Designing a minibinder for a probable chorismate pyruvate-lyase

How can a small helical protein grip a surface where nonpolar side chains lie among charged groups and exposed backbone? It must cover the greasy parts while leaving polar groups either a partner or access to water. That is the problem a 63-residue minibinder faces at this site on a probable chorismate pyruvate-lyase from Pseudomonadota. All structures and outcomes here are computed predictions, untested by experiment.

Target sequence: MTDFPSYPRGLWRSALPPAVVYDRHWARWAVGADSLTARLRAASSRFRVQLLGQRRAMPLRDEWRCLGMSGPAETLVREVLLICDEIPVVYAHTIVHPRSVALDWPFLKALGAQPLGHSLFADPRVQRGDFEFALLDARHPLVRRAHDALGDAPVAGTARLPARRSVFRRGASAMLVTEVFLPALAGFHPPR

Starting binder: SKEKVKKLFDKAYQKAVDAKDRGAGKKEMKKVKKEFEKYAKAAVKAFGGDDEVLKAIMANFKN

Structure prediction before any mutation:
């Protein structure tokens, strides 16, 4: 019946994983309260977003409860690369309940390659939930999608990728934003 | 010295996670949280983190 690869459930924790703590750059990137977009722009000479796609798709097994869904159903999925000085440093994967788009997140229809954070932090009715963190290995679909976007593949023994996620809420509506920190981010220093 | 701090923090982290996952009582949770905080402070200092990193590490154990 199903041939989908499996990956561990319960990866996401409120505490930083130990390995992120041991890498000063990753820990500081992961915990910043300010918009990640604003911090990346401040840490680079040129910042841009590359839109990979915006489509309807099933959420990942570890995502749909974050939106308050009782079971899996199609969501609007947005994927981007965040690019500093022409180097991809973050892969971002966003899901939104489809009923929420027209009423609560109308900017998504026309957003294109514009940064999501600008629209989210400009709206005073939007509240960001606490971050959850994970170290994602090659079994996780987000690692595969990140490498697909980079045009490469994970190598056996490749270090796990740190990731964070947060739910943005506007009234009863929710959007889950997940950011996977790519290895090249290590070359950029978080602003103070 | 960094390797020793790393090993102590890894142990304290795993102990606190295991206790929380088992649903340990209030007395045990207070003890493991205090030990975890001790080694989290040491790890953050040893690896060049700051108070924001420490706050994020400790957020898992808010009352």
């Amino acid at each position: 019946m199903t041939d989908f690869p499996s990956y561990p459930r319960g990866l996401w924790r409120s505490a930083l994983p130990p390995a992120v703590v041991y890498d000063r750059h990753w820990a500081r990137w992961a915990v910043g309260a300010d918009s990640l977009t604003a911090r990346l722009r401040a840490a680079s000479s040129r910042f841009r977003v590359q839109l990979l796609g915006q489509r309807r798709a099933m959420p990942l097994r570890d995502e749909w409860r974050c939106l308050g869904m009782s079971g899996p159903a199609e969501t609007l999925v947005r994927e981007v690369l965040l690019i500093c000085d022409e180097i991809p440093v973050v892969y971002a994967h966003t899901i939104v309940h489809p009923r929420s788009v027209a009423l609560d997140w109308p900017f998504l229809k026309a957003l294109g390659a514009q940064p999501l954070g600008h629209s989210l932090f400009a709206d005073p009715r939007v509240q960001r939930g606490d971050f959850e963190f994970a170290l994602l290995d090659a079994r996780h679909p987000l690692v595969r999608r990140a490498h697909d976007a980079l045009g490469d593949a994970p190598v056996a023994g490749t270090a796990r990728l740190p990731a964070r996620r947060s739910v943005f809420r506007r009234g009863a509506s929710a959007m889950l934003v997940t950011e996977v920190f790519l290895p090249a981010l290590a070359g950029f220093h978080p602003p103070r | 010295s960094k390797e020793k701090v790393k090993k102590l923090f890894d142990k304290a982290y795993q102990k606190a996670v295991d206790a929380k996952d088992r649903g340990a009582g209030k007395k045990e949770m207070k003890k493991v949280k205090k030990e975890f905080e001790k080694y989290a402070k040491a790890a953050v200092k040893a690896f060049g983190g700051d108070d924001e990193v420490l706050k994020a590490i400790m957020a898992n154990f808010k009352n």

Each round makes replacements in the best design so far, initially the starting binder.

Round 1. What does Phe47Tyr/Ala56Lys/Asn60Tyr do in the binder's second and third helices?

Prediction: It comes out behind and is dropped. The original residues rest against the target: Phe47 on Tyr22, Ala56 on Leu16 and Val31, and Asn60 on Ala15. The variant has no reliable placement. Lysine may suit that nonpolar patch poorly, but its effect is not isolated.

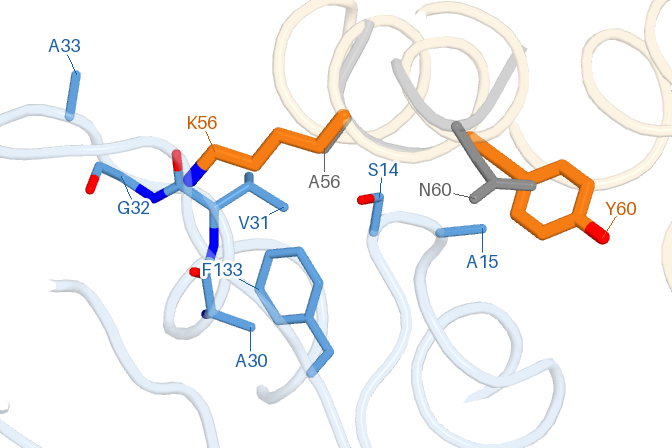
Ala56Lys/Asn60Tyr is laid onto the earlier pose, with old side chains gray, new ones orange, and target Ser14, Ala15, Ala30, Val31, Gly32, Ala33 and Phe133 blue. Throughout, dashed lines are the polar contacts of just the one model drawn; some don't hold up in repeat predictions, and the text doesn't count them.

Round 2. How does Lys6Phe fare in the first helix?

Prediction: It brings a large predicted loss and is discarded. Lys6 lies along target Tyr22 and hydrogen-bonds to it through its own backbone. With phenylalanine the binding arrangement is uncertain, perhaps because a rigid ring cannot fit where a flexible chain does.

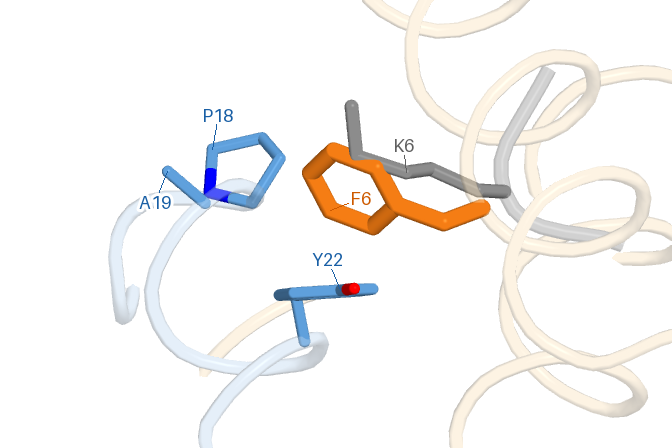
Lys6Phe is shown with target Pro18, Ala19 and Tyr22.

Round 3. What about Lys6Val/Phe47Ile/Asn60Thr, one replacement in each helix?

Prediction: The set is expected to hurt badly and is not kept. Binder Lys6 and Phe47 meet target Tyr22, and Asn60 meets target Ala15; the new contacts cannot be trusted. All the incoming side chains branch near the backbone, which may strain helical packing.

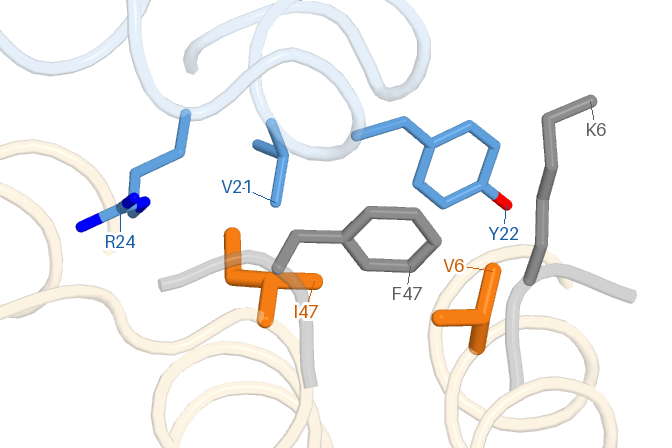
Phe47Ile and Lys6Val appear with target Val21, Tyr22 and Arg24.

Round 4. What happens with Lys6Trp?

Prediction: It falls far behind, so lysine stays. The contacts of Lys6 with target Tyr22 give way to an ill-defined complex. Together with round 2, this suggests that bulky rings fit poorly here, or that lysine's charge matters.

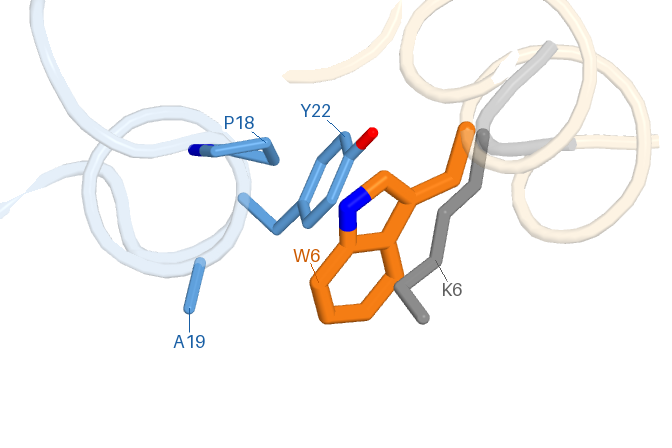
Lys6Trp is overlaid on the earlier pose beside target Pro18, Ala19 and Tyr22.

Round 5. How does Asn60Pro fare near the end of the third helix?

Prediction: It comes out ahead and becomes the best design so far. Asparagine touches target Ala15, whereas proline touches Ser14 as well. Its compact, nonpolar ring may suit this loop, and its tendency to break helices may cost little so near the chain's end.

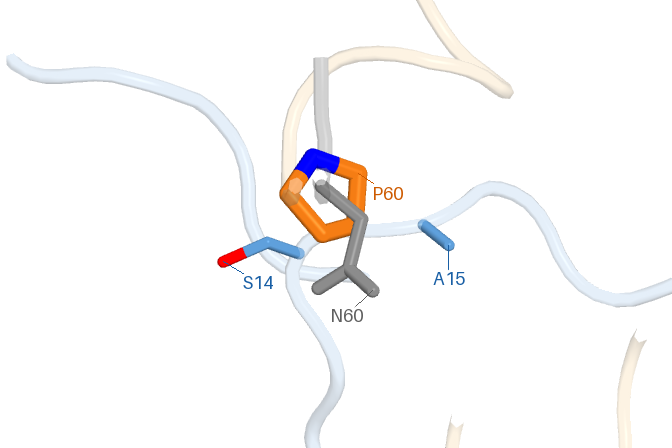
Asn60Pro is shown with target Ser14 and Ala15.

Round 6. What follows from Lys6Ile/Phe9Tyr/Tyr13Ile along the first helix?

Prediction: A large predicted loss follows, and the set is dropped. Beforehand, binder Lys6 meets target Tyr22, Phe9 spans target Pro18 and Tyr22, and Tyr13 covers target Pro17 and Pro18. Afterward, no dependable arrangement emerges. Aromatic rings stack well on proline, so removing Tyr13 may contribute.

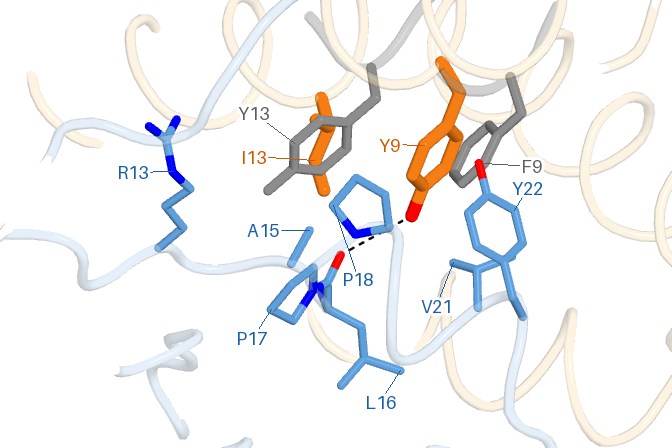
Phe9Tyr/Tyr13Ile appears with target Arg13, Ala15, Leu16, Pro17, Pro18, Val21 and Tyr22.

Round 7. What does Gly48Ala/Val53Tyr/Ala59Asn do in the third helix and the loop before it?

Prediction: It is predicted to destabilize the complex greatly and is set aside. Gly48 grazes target Arg24, Ala59 grazes target Ser14, and Val53 sits against target Ala27 and Val31. The variant's position is uncertain, though crowding by tyrosine is a plausible cause.

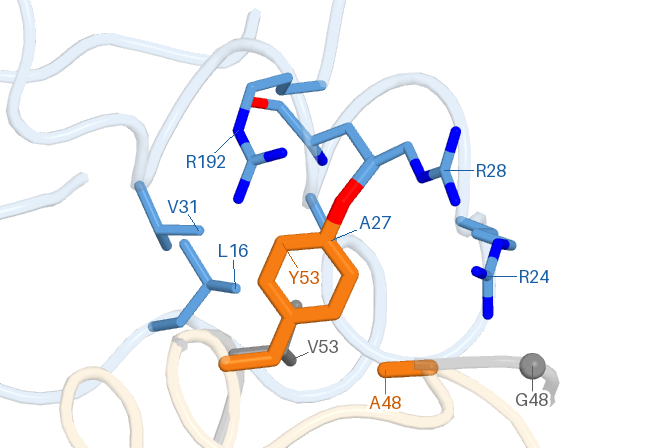
Val53Tyr and Gly48Ala appear with target Leu16, Arg24, Ala27, Arg28, Val31 and Arg192.

Round 8. What about Ala59Ser in the third helix?

Prediction: It comes out about level and is not adopted. Either side chain only brushes target Ser14, so the added hydroxyl seems to offer little.

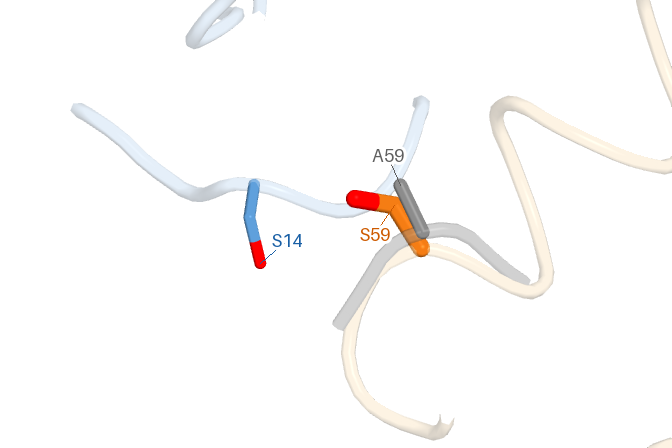
Ala59Ser is shown beside target Ser14.

Round 9. How does Val53Met fare in the same helix?

Prediction: It is expected to hurt, so valine stays. Valine nestles against target Ala27 and Val31, while the methionine variant cannot be placed reliably. Both are nonpolar, suggesting that a compact shape matters here.

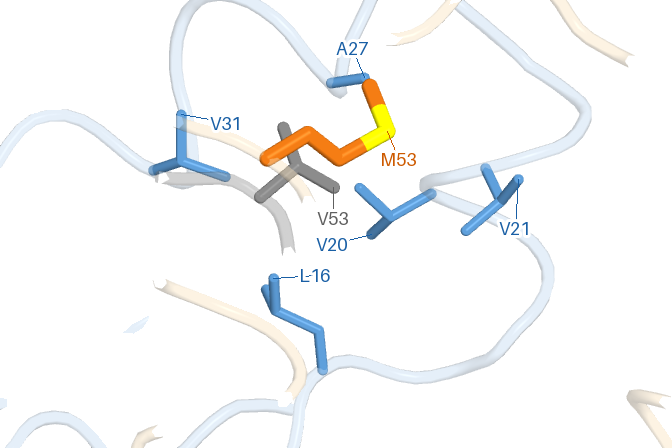
Val53Met appears with target Leu16, Val20, Val21, Ala27 and Val31.

Round 10. What does Gly49Asn/Pro60Ile do in the loop and third helix?

Prediction: It gives a large predicted gain, and both replacements are carried forward. Gly49 has no lasting target contact, but Asn49 hydrogen-bonds to the backbone of target Val21 and leans on target Arg24. Ile60 keeps proline's contact with target Ala15 but not Ser14, which gains a hydrogen bond from the backbone of binder Ala59. These bonds may anchor both ends of the helix, though neither replacement can be credited alone.

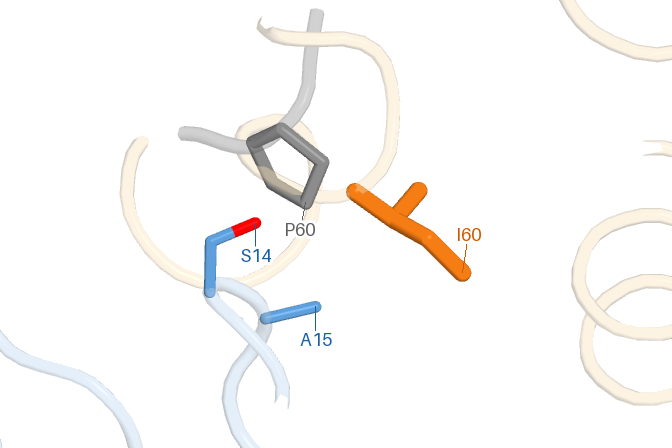
Pro60Ile is shown with target Ser14 and Ala15.

Round 11. What about Ala43Leu/Asn49Ser/Ala56Leu, in that loop and its flanking helices?

Prediction: It lands far behind and is discarded. Ala43 skims target Val21 and Tyr22, and Asn49 bonds to target Val21. Ala56 touches target Val31 and shares a backbone-to-backbone hydrogen bond with target Leu16. The new contacts are unresolved; leucines may prevent such close approach, and serine may be too short to replace asparagine.

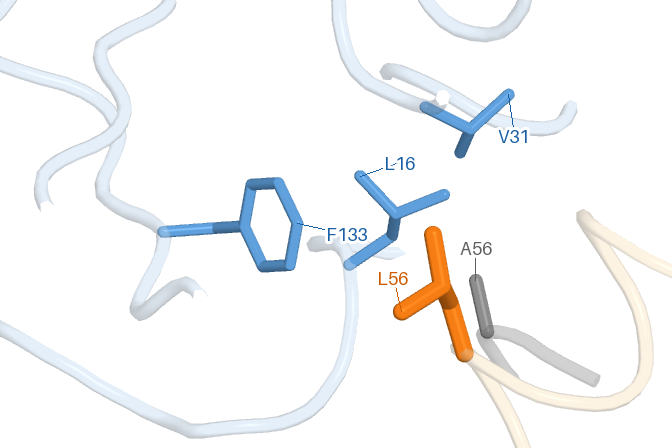
Ala56Leu appears with target Leu16, Val31 and Phe133.

Round 12. How does Phe9Tyr/Tyr13His fare in the first helix?

Prediction: Little changes, and the pair is not kept. Binder position 9 still meets target Pro18 and Tyr22, and position 13 still covers Pro18. Retaining rings seems sufficient, which casts suspicion on the isoleucines of round 6.

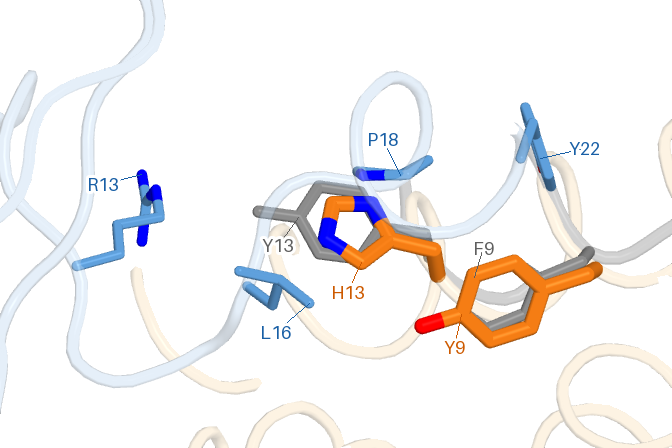
Phe9Tyr/Tyr13His is shown with target Arg13, Leu16, Pro18 and Tyr22.

Round 13. What does Gly48Asp do in the loop?

Prediction: The result is roughly a tie, so the design is unchanged. Both residues hydrogen-bond to target Arg24 through their backbone, an interaction that needs no side chain.

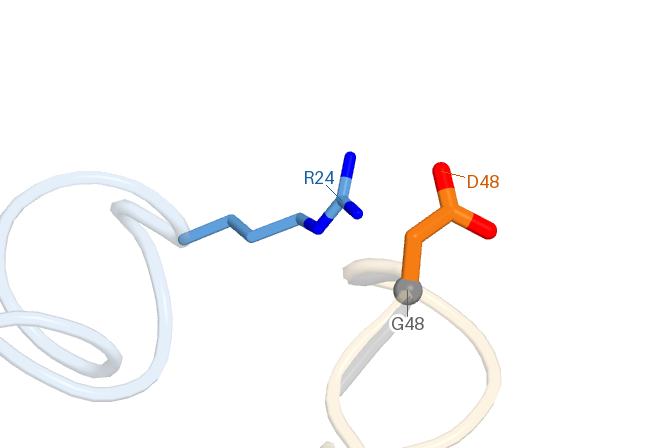
Gly48Asp is shown beside target Arg24.

Round 14. What about Lys4Glu/Ala59Ser in the first and third helices?

Prediction: It finishes about even and is not adopted. Neither residue at binder position 4 steadily touches the target. Ser59 keeps alanine's contacts with target Ser14 and adds a hydrogen bond to that residue's backbone, which may merely replace a bond to water.

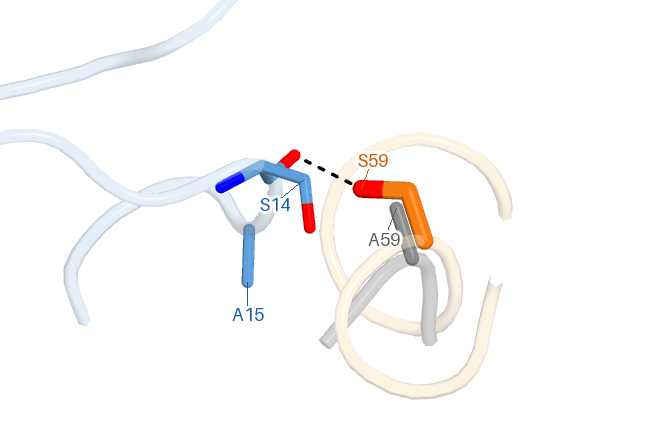
Ala59Ser appears with target Ser14 and Ala15.

Round 15. How does Glu52Asp/Ala56Leu/Ile60Phe fare along the third helix?

Prediction: It is expected to hurt greatly and is dropped. Beforehand, Glu52 and Ala56 touch target Val31, Ala56 bonds to the backbone of target Leu16, and Ile60 meets target Ala15. The variant finds no convincing placement. Ala56Leu also features in round 11, again suggesting crowding without proving it.

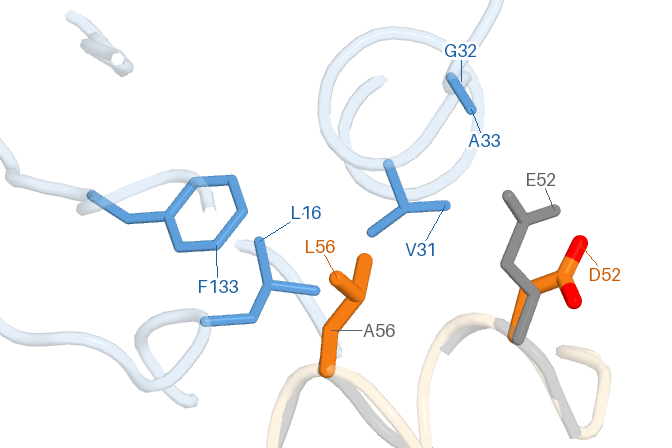
Ala56Leu and Glu52Asp are overlaid on the earlier pose with target Leu16, Val31, Gly32, Ala33 and Phe133.

Round 16. What does Phe36Leu/Gly48Asp/Glu52Asp do across the second helix, loop and third helix?

Prediction: It is predicted to stabilize the complex and becomes the best design so far. Asp48 keeps the backbone bond to target Arg24 and now also rests against it. Asp52 retains contact with target Val31, while position 36 stays off the interface. Elsewhere, binder Phe9 reaches target Val21, and Tyr13 gains contact with target Ala15 and a hydrogen bond to the backbone of target Leu16. Since Gly48Asp alone is neutral, the other replacements probably contribute, perhaps by letting the helices settle differently.

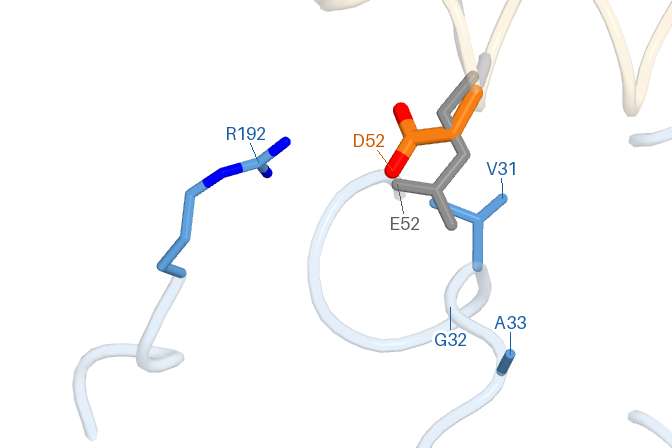
Glu52Asp appears with target Val31, Gly32, Ala33 and Arg192.

Round 17. What about Phe9Leu/Glu35Asp/Ala59Ser, spread over the three helices?

Prediction: It comes out far behind and is not kept. Leu9 holds target Pro18 and Tyr22 but loses Val21, and binder Tyr13 loses its bond to target Leu16. Position 35 remains off the interface, and Ser59 retains the contacts with target Ser14. A new salt bridge from Asp48 to target Arg24 and contact from Val53 to target Ala27 do not compensate. With Ala59Ser neutral earlier, losing the ring at position 9 is the likeliest cause.

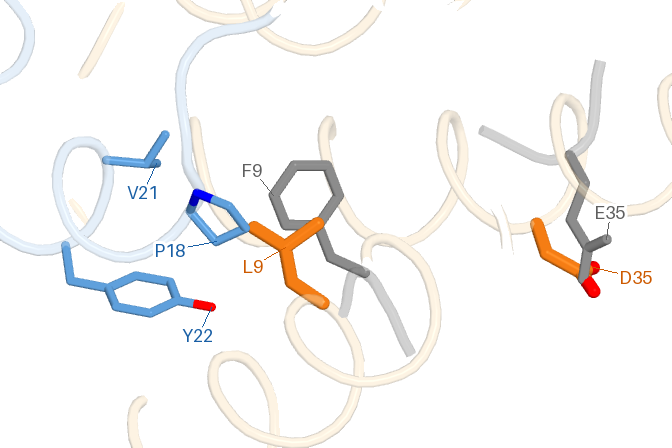
Phe9Leu/Glu35Asp is shown with target Pro18, Val21 and Tyr22.

Round 18. How does Val17Glu/Asp48Glu fare in the first helix and the loop?

Prediction: The predicted loss is large, and the pair is discarded. Val17 lies against target Arg13, and Asp48 engages target Arg24. Glutamates could in principle pair with these arginines, yet the variant has no trustworthy placement. The contacts do not explain why.

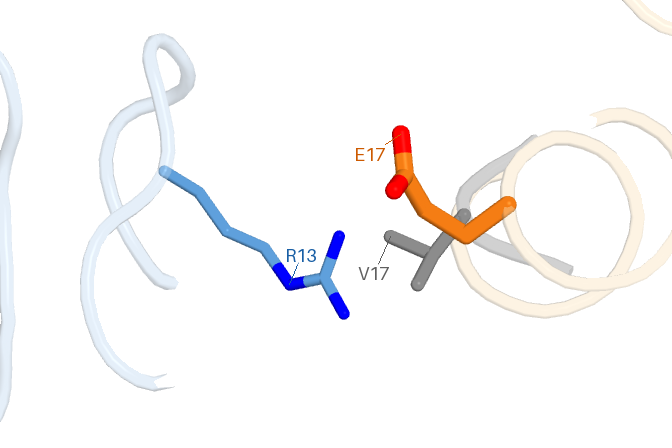
Val17Glu is overlaid on the earlier pose beside target Arg13.

The overall best design comes from round 16. It carries Phe36Leu/Gly48Asp/Gly49Asn/Glu52Asp/Asn60Ile and comes out far ahead of the start in the prediction, with a confidently modelled interface.

Final binder: SKEKVKKLFDKAYQKAVDAKDRGAGKKEMKKVKKELEKYAKAAVKAFDNDDDVLKAIMAIFKN

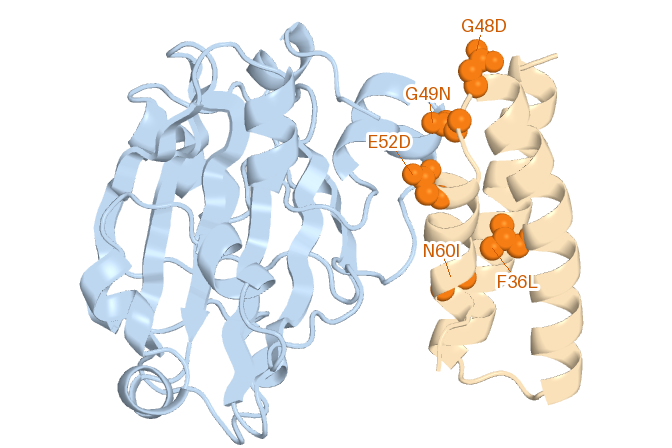
The whole final complex shows the target in pale blue, the binder in pale orange, and side chains that differ from the start as orange spheres.

What does this target want from a binder? The predictions favor rings at binder positions 9 and 13 over target Pro18, with Phe9 also reaching target Val21 and Tyr22. Binder Lys6, Asp10 and Phe47 complete the surround of that tyrosine, with Lys6 and Asp10 supplying hydrogen bonds. In the third helix, the favored side chains are aliphatic: Val53 and Ile57 against target Val21, little Ala56 against target Leu16, and Ile60 against target Ala15.

Around this core, the predictions favor hydrogen bonds involving backbone. These link binder Asn49 to target Val21, Tyr13 and Ala56 to target Leu16, Asp48 to target Arg24, and Ala59 and Ile60 to target Ser14. Modelled salt bridges join binder Asp21 to target Arg13 and Lys62 to target Asp130, though no round tests them.

The clearest things to avoid are bulky rings at binder position 6 and methionine at 53. Combined replacements also argue, less firmly, against enlarging Ala56, removing the rings at 9 or 13, or placing glutamates at both 17 and 48. Overall, the predictions favor a close fit, and an extra hydrogen bond or salt bridge does not by itself ensure a gain.